The target was the DUF6894 domain-containing protein from the Rhizobium/Agrobacterium group.

Target sequence: MTRYFFHISQSGQTVLDHEGDEFASLDDARTNAVKAVRELVAAKIKSGLIILNEHMEVRDEADALRLIISFHEVIEGQLKR

Starting minibinder: QEEEEEEEEAAFEAMIGSMEQEIAELEAELAAIEASSPSPSSSRRRRRLRFLRRILRLMRMMLEMLKERRKRAQ

Predicted structure:
């Protein structure tokens, strides 16, 4: 189990996840981070908010950047061409 | 022009209020699950609690960003 932190960033402003969560692997953390982004996007849409250039930075306990998940790209993955 | 600003401010406040409502609904769901009689060793309950706590934490972070932007606009 490794602890990962899901920070949220927009236009140079970052809100830090001080608690984090434990996952069995980076792949497990990725799966859960994508799920979390979907939930956040859904909440923004329900609230009438615009999806801007937000992203989630997934960092480990050493503060090493392991993943970047763009809110916009997660939405694009759900849209048909 | 003054009417457009009032409409934009009202829409922004409604959006913040709507997100606060979604957070409150998740808080109520979390509290209801925590207060329920535990079913025997349910990994499903534990996963649901962990998921709700994670989403609630992240939504509060997102609300913080919105409120900070509101301060700067005022």
């Amino acid at each position: 189990m490794t602890r990962y932190f899901f920070h949220i960033s927009q236009s140079g402003q970052t809100v830090l996840d001080h608690e984090g969560d434990e996952f069995a692997s980076l792949d497990d953390a990725r799966t859960n981070a994508v799920k979390a982004v979907r939930e956040l996007v859904a909440a923004k849409i329900k609230s009438g908010l615009i999806i801007l250039n937000e992203h989630m930075e997934v960092r480990d306990e050493a503060d090493a950047l392991r993943l970047i998940i763009s809110f916009h790209e997660v939405i694009e993955g759900q849209l048909k061409r | 022009q003054e009417e457009e600003e009032e409409e934009e401010e009202a829409a922004f406040e409604a959006m913040i209020g709507s997100m606060e409502q979604e957070i409150a609904e998740l808080e109520a769901e979390l509290a209801a699950i925590e207060a329920s009689s535990p079913s025997p060793s349910s990994s499903r309950r534990r996963r649901r609690l962990r998921f709700l706590r994670r989403i609630l934490r992240l939504m509060r972070m997102m609300l913080e960003m919105l409120k900070e932007r509101r301060k700067r606009a005022q």

All structures and effects on binding here were computational predictions, not measurements.

## Candidate 1: E22I+M61V+M65Y

In the starting binder, Glu22 on helix 1 lay against target Ala43 and Lys46 and hydrogen-bonded to Ser47. On helix 2, Met61 covered target Ile8, Val15, Leu16 and Asp17, and Met65 met target Ile8, Gln10 and Val15. This form was predicted to perform worse than the start, which remained the incumbent.

Ile22 only grazed the target, Val61 kept just target Asp17, and Tyr65 added target Leu40 and a hydrogen bond to Glu54. The pose shifted too, and the lost packing may have outweighed the additions.

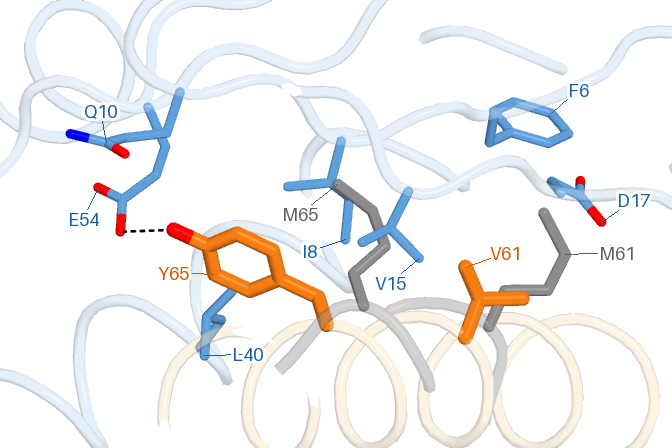
M65Y and M61V near target Ile8, Val15, Asp17 and Glu54, with the old binder laid onto the new pose, old side chains gray, new ones orange and target residues blue. Here and below, any dashes link polar atoms that lie close in one sampled model; the text follows the consensus of the predictions, so the two can differ.

## Candidate 2: M15Q+I55V+E64Q

Binder Met15 rested on target loop residues Gly48 and Leu49, Ile55 sat on target Ala36 and Glu39, and Glu64 had no lasting partner. The variant was modelled to bind about the same and was not kept.

Gln15 held the loop contacts and hydrogen-bonded to the backbone of target Gly48, Val55 lost target Ala36, and Gln64 brushed target Val15. Small gains and losses may have cancelled.

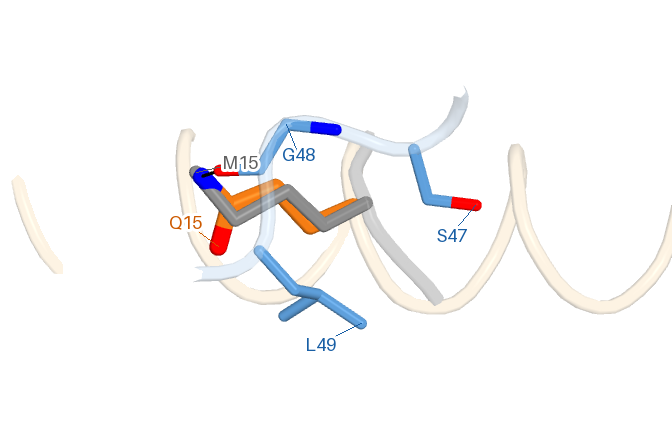
M15Q beside target Ser47, Gly48 and Leu49.

## Candidate 3: R54K+R57N

Binder Arg54 touched target Phe6 and Phe23, salt-bridged to Asp21 and hydrogen-bonded to Asn32. Binder Arg57 paired with the target's acidic Asp17, Glu19 and Asp21. The substitutions were predicted to hinder binding severely and were dropped.

Lys54 kept target Phe6 and bridged to Asp17 instead, while Asn57 merely skimmed target Val15. Dismantling most of the charged network was the likely cost.

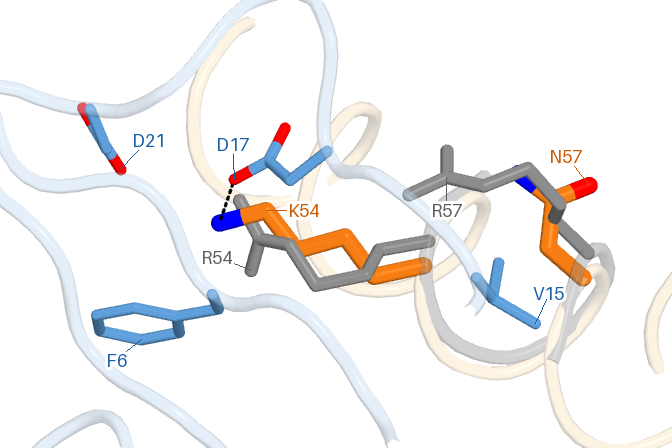
R54K and R57N near target Phe6, Val15, Asp17 and Asp21, with the old binder laid onto the new pose.

## Candidate 4: R57N

Here only binder Arg57, the partner of that acidic patch, changed. This form was computed to perform far worse than the incumbent and was discarded.

Asn57 hydrogen-bonded to target Asp17 and binder Arg50 picked up target Asp21, but binder Leu58 lost target Phe6. A short, neutral amide apparently replaced arginine poorly, even with binder Arg54 in place.

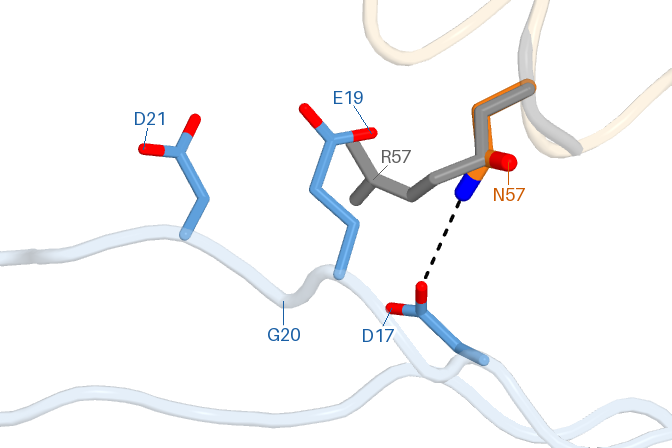
R57N facing target Asp17, Glu19 and Asp21.

## Candidate 5: S18R+F51H+L58I

Binder Ser18 touched target Ser47, Phe51 leaned on target Glu39, and Leu58 nestled among target Phe6, Ile8 and Leu40. The variant was predicted to bind worse, so the incumbent stayed.

Arg18 hydrogen-bonded to the backbone of target Ser47 and Ile58 kept the leucine's partners, but His51 made only glancing contact. Lost aromatic packing or a poorer fit of the beta-branched isoleucine could have been responsible.

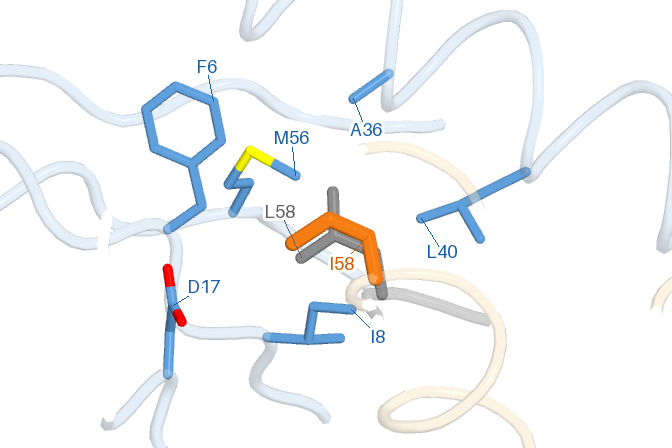
L58I among target Phe6, Ile8 and Leu40.

## Candidate 6: M19F

Binder Met19, on helix 1, lay against target Lys44 and hydrogen-bonded through its backbone to Ser47. M19F was predicted to help binding, and this candidate became the incumbent.

Phe19 kept both interactions and added packing against target Ala43 and Ser47. The broad, rigid ring probably covered the end of this target helix better than a flexible methionine.

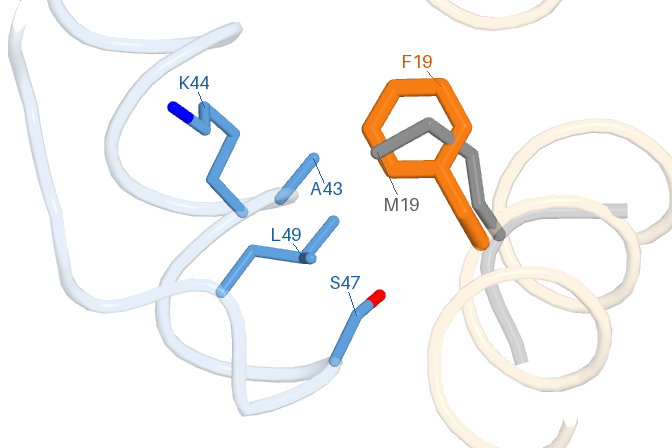
M19F beside target Ala43, Lys44, Ser47 and Leu49.

## Candidate 7: M65L

In the new incumbent, Met65 lay across target strand residues Ile8, Ser9, Gln10 and Val15. The M65L form was modelled to perform on a par with it and was not adopted.

Leu65 traded target Ser9 for Gln13 and kept the rest, suggesting that a similarly sized hydrophobic side chain could do the same job.

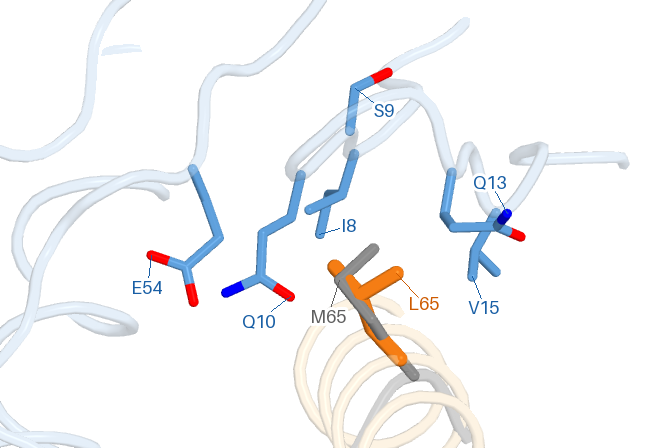
M65L near target Ile8, Ser9, Gln10, Gln13 and Val15.

## Candidate 8: A11Y+M15G+M61Q

Binder Ala11 had no stable contact, Met15 touched target Ser47, Gly48 and Leu49, and Met61 covered target Ile8 and Val15 through Asp17. The variant was predicted to bind better, and all three substitutions were carried forward.

Tyr11 settled on target Leu49 and Ile50 and hydrogen-bonded to the Ile50 backbone, while Gly15 gave up most contact. Gln61 kept much of the old packing and hydrogen-bonded to the backbones of target Phe6 and Val15. Engaging backbone polar groups plausibly helped, though no substitution was isolated.

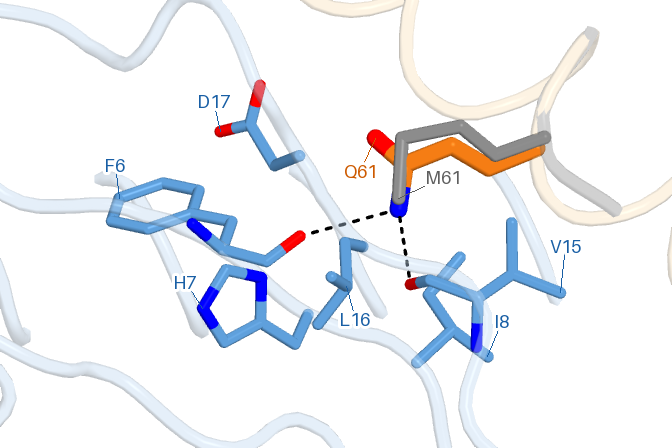
M61Q beside target Phe6, Ile8, Val15 and Asp17.

## Candidate 9: Y11F+F19Y+E22W

Binder Tyr11 held target Leu49 and Ile50, Phe19 covered target Ala43, Lys44, Ser47 and Leu49, and Glu22 salt-bridged to target Lys46. This combination was computed to hinder binding greatly and was rejected.

All three new rings found packing, but Phe11 lacked the hydroxyl for the backbone hydrogen bond and Trp22 could not form the salt bridge. Those losses, perhaps with an awkwardly placed hydroxyl on Tyr19, may explain the drop.

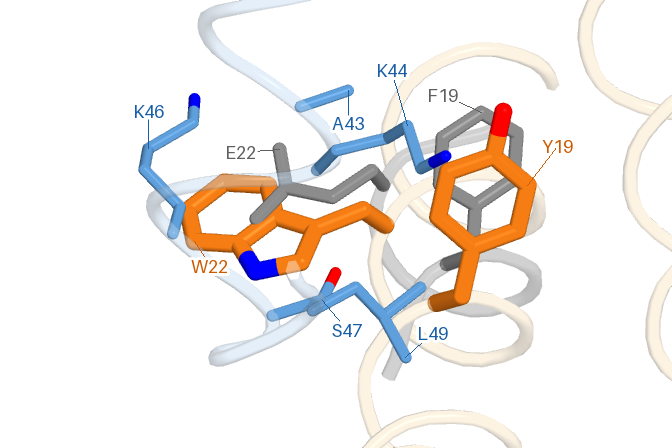
F19Y and E22W near target Ala43, Lys44, Lys46 and Ser47.

## Candidate 10: S18G+R57Y

Binder Ser18 sat against target Ser47, and Arg57 still bridged target Asp17, Glu19 and Asp21. This form was predicted to outperform the incumbent and replaced it.

Gly18 made a backbone hydrogen bond to target Ser47, possibly because losing the side chain allowed a closer approach. Tyr57 gave up the salt bridges but hydrogen-bonded to the backbone of target Leu16. Position 57 therefore seemed not to require a charge, and tyrosine may have offered reach that asparagine lacked.

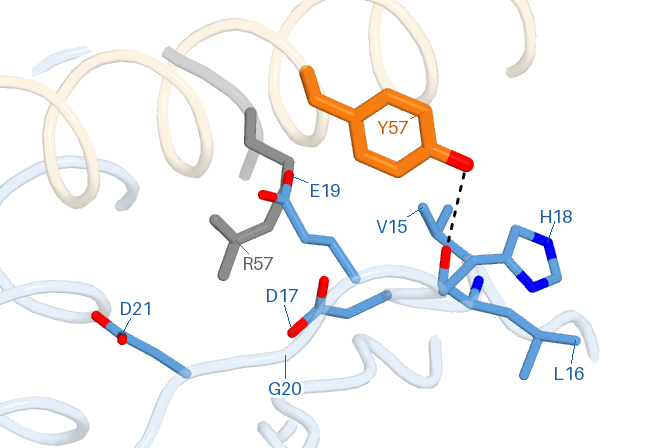
R57Y beside target Leu16, Asp17, Glu19 and Asp21.

## Candidate 11: E7A+L52A

Neither Glu7 on binder helix 1 nor Leu52 on helix 2 touched the target consistently. The variant was expected to bind no differently and was not kept.

Both alanines also stayed clear of the target, which probably explains the indifference.

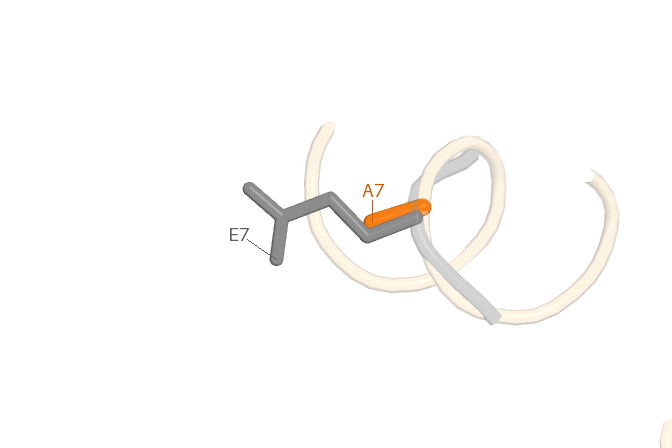
E7A, with no target residue near enough to draw.

## Candidate 12: Y11L+Y57L

Binder Tyr11 lay on target Leu49 and Ile50, bonding to the latter's backbone, and Tyr57 bonded to the backbone of target Leu16. The pair of substitutions was predicted to hinder binding, so both tyrosines stayed.

Neither leucine maintained contact. Being shorter and lacking a hydroxyl, leucine presumably could not span either gap, although the cost could not be divided between the sites.

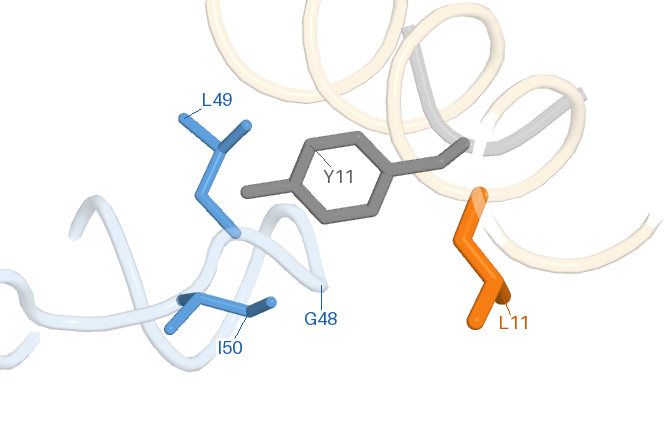
Y11L near target Gly48, Leu49 and Ile50.

## Candidate 13: F19Q+M62E+M65E

Binder Phe19 covered target Ala43, Lys44 and Leu49, Met62 lay on target Leu40 and Lys44, and Met65 met target Gln10 and Gln13. This form was modelled to perform far worse than the incumbent and was dropped.

Gln19 added a hydrogen bond to target Ser47 but lost Lys44. Glu62 salt-bridged to that lysine, yet lost target Leu40 and sat near the like-charged Glu54. Binder Glu65 scarcely reached target Gln13. Repulsion and lost hydrophobic contact likely outweighed the new polar bonds.

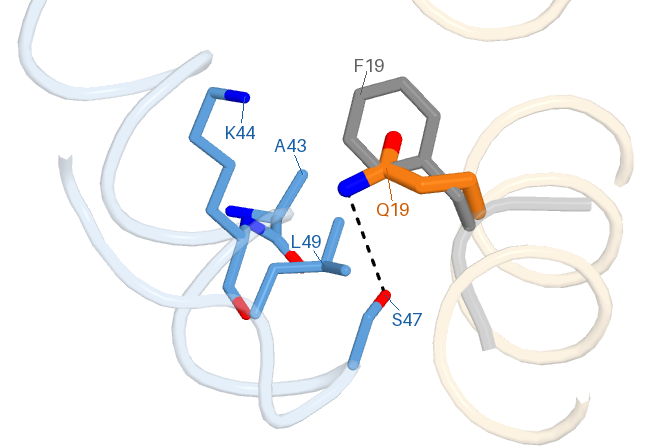
F19Q among target Ala43, Lys44, Ser47 and Leu49.

## Candidate 14: A14Q

Binder Ala14, on helix 1, only grazed target Ser47. The A14Q variant was predicted to bind much as before, leaving the incumbent in place.

Gln14 made the same faint contact, so extra length seemed to offer little at this edge of the interface.

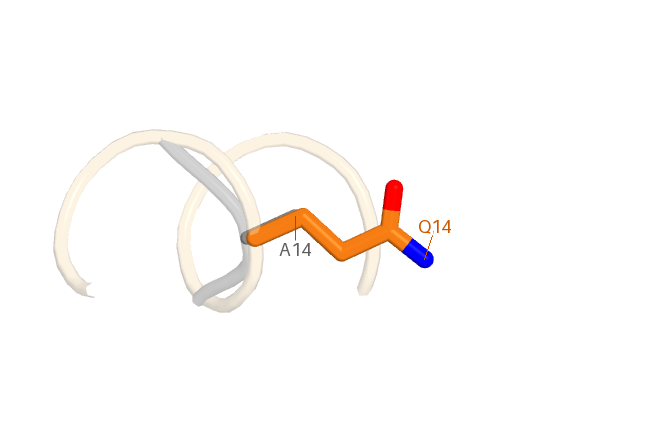
A14Q, with no target residue close enough to appear.

## Candidate 15: Y57R

This reversion removed binder Tyr57 and its hydrogen bond to the backbone of target Leu16. It was computed to be binding-neutral, and tyrosine was retained.

Arg57 regained salt bridges to target Asp17 and Glu19, apparently an equally useful way to hold that loop. Since this candidate still carried Gly18, it also pointed to S18G as the likely source of the gain in candidate 10.

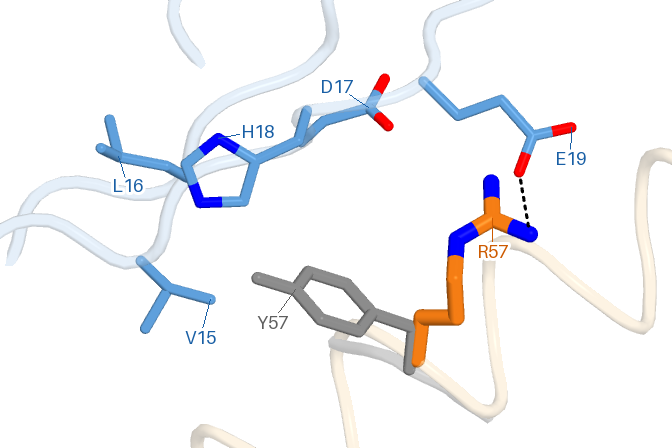
Y57R facing target Leu16, Asp17 and Glu19.

## Candidate 16: F51Q+L58I

Binder Phe51 by now stretched along target helix residues Asn32, Lys35, Ala36 and Glu39, while Leu58 contacted target Ile8 and Leu40. This form was predicted to perform worse than the incumbent and was set aside.

Gln51 only skimmed the helix. Ile58 kept its partners, but binder Met62 lost target Leu40, and new salt bridges from binder Arg48 and Arg54 evidently did not compensate. As in candidate 5, losing the phenyl ring was a plausible cause that could not be separated from L58I.

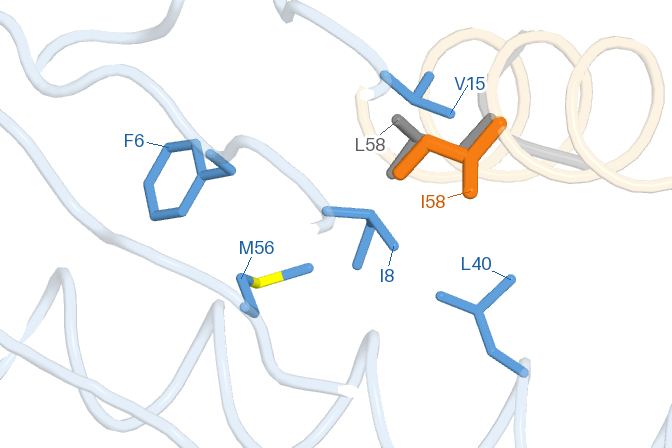
L58I near target Phe6, Ile8, Val15, Leu40 and Met56.

## Candidate 17: P38R+I55V+Y57R

Pro38, in the binder's loop, had no regular target contact. Ile55 sat on target Ala36 and Glu39, and Tyr57 bonded to target Leu16. The variant was modelled to bind worse and was not kept.

Arg38 found no partner and Arg57 rejoined the acidic patch. Val55 lost target Ala36, and binder Phe51 lost target Asn32 and Ala36. Thinner helix packing may have mattered, but I55V had been tolerated in candidate 2, so a change in the loop on losing proline was also possible.

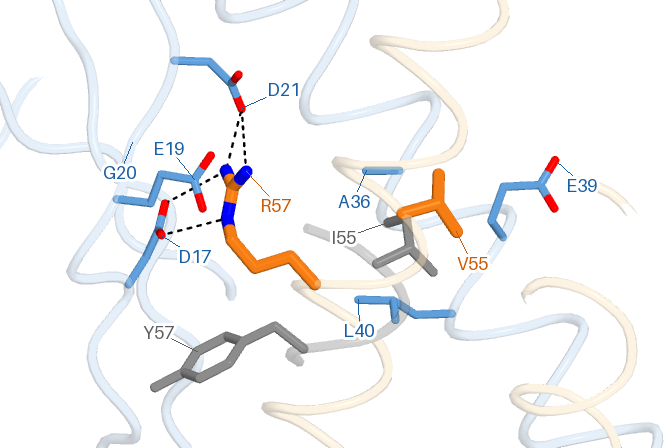
Y57R and I55V near target Asp17, Glu19, Asp21, Ala36 and Glu39.

## Candidate 18: Y11D+G18R

Binder Tyr11 held target Leu49 and Ile50, and the Gly18 backbone bonded to target Ser47. These substitutions were predicted to hinder binding, and the incumbent stood.

Asp11 lost hold of the loop, as might be expected of a short, charged residue facing hydrophobic ones. Arg18 still engaged target Ser47, but binder Glu22 lost target Ala43, so added bulk at position 18 may also have contributed.

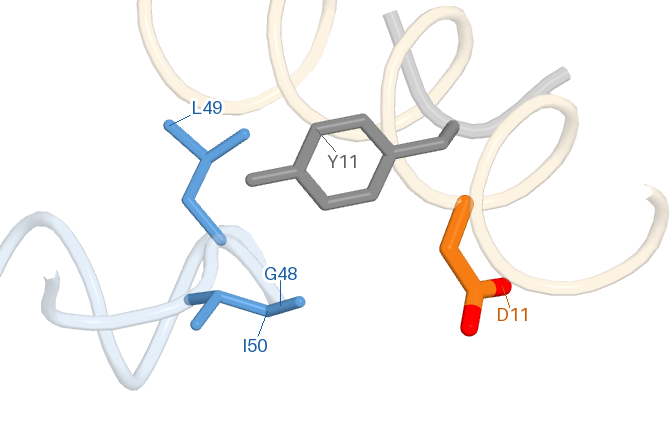
Y11D beside target Gly48, Leu49 and Ile50.

## The resulting design

The best design was candidate 10, which carried A11Y+M15G+S18G+M19F+R57Y+M61Q. It was predicted to bind far better than the start, with a confidently modelled interface.

Final sequence: QEEEEEEEEAYFEAGIGGFEQEIAELEAELAAIEASSPSPSSSRRRRRLRFLRRILYLMRQMLEMLKERRKRAQ

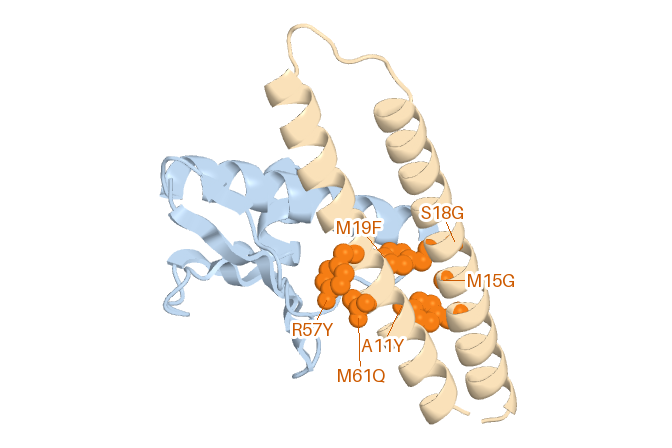
The whole final complex, with the target pale blue, the binder pale orange and side chains that differ from the start as orange spheres.

On binder helix 1, the predictions favored aromatic packing and backbone hydrogen bonds along target Ala43 to Ile50. Binder Phe19 had the clearest individual support, glycine appeared to suit position 18, and every candidate that replaced Tyr11 fared worse, though always alongside other changes.

On helix 2, they favored a hydrophobic face of Phe51, Ile55, Leu58 and Met62 against the target's helix and Ile8, with the unvaried binder Met59 and Leu66 adding contact. Position 65 accepted methionine or leucine. Toward the target's acidic loop, the preferred binder residues were long and able to hydrogen-bond: Arg54, either tyrosine or arginine at 57, and Gln61, which arrived as part of a group.

The clearest thing to avoid was asparagine at 57. On the evidence of combined substitutions, the predictions also disfavored acidic residues at 62 and 65, hydrophobic replacements for Glu22, and smaller polar residues at 51 paired with isoleucine at 58.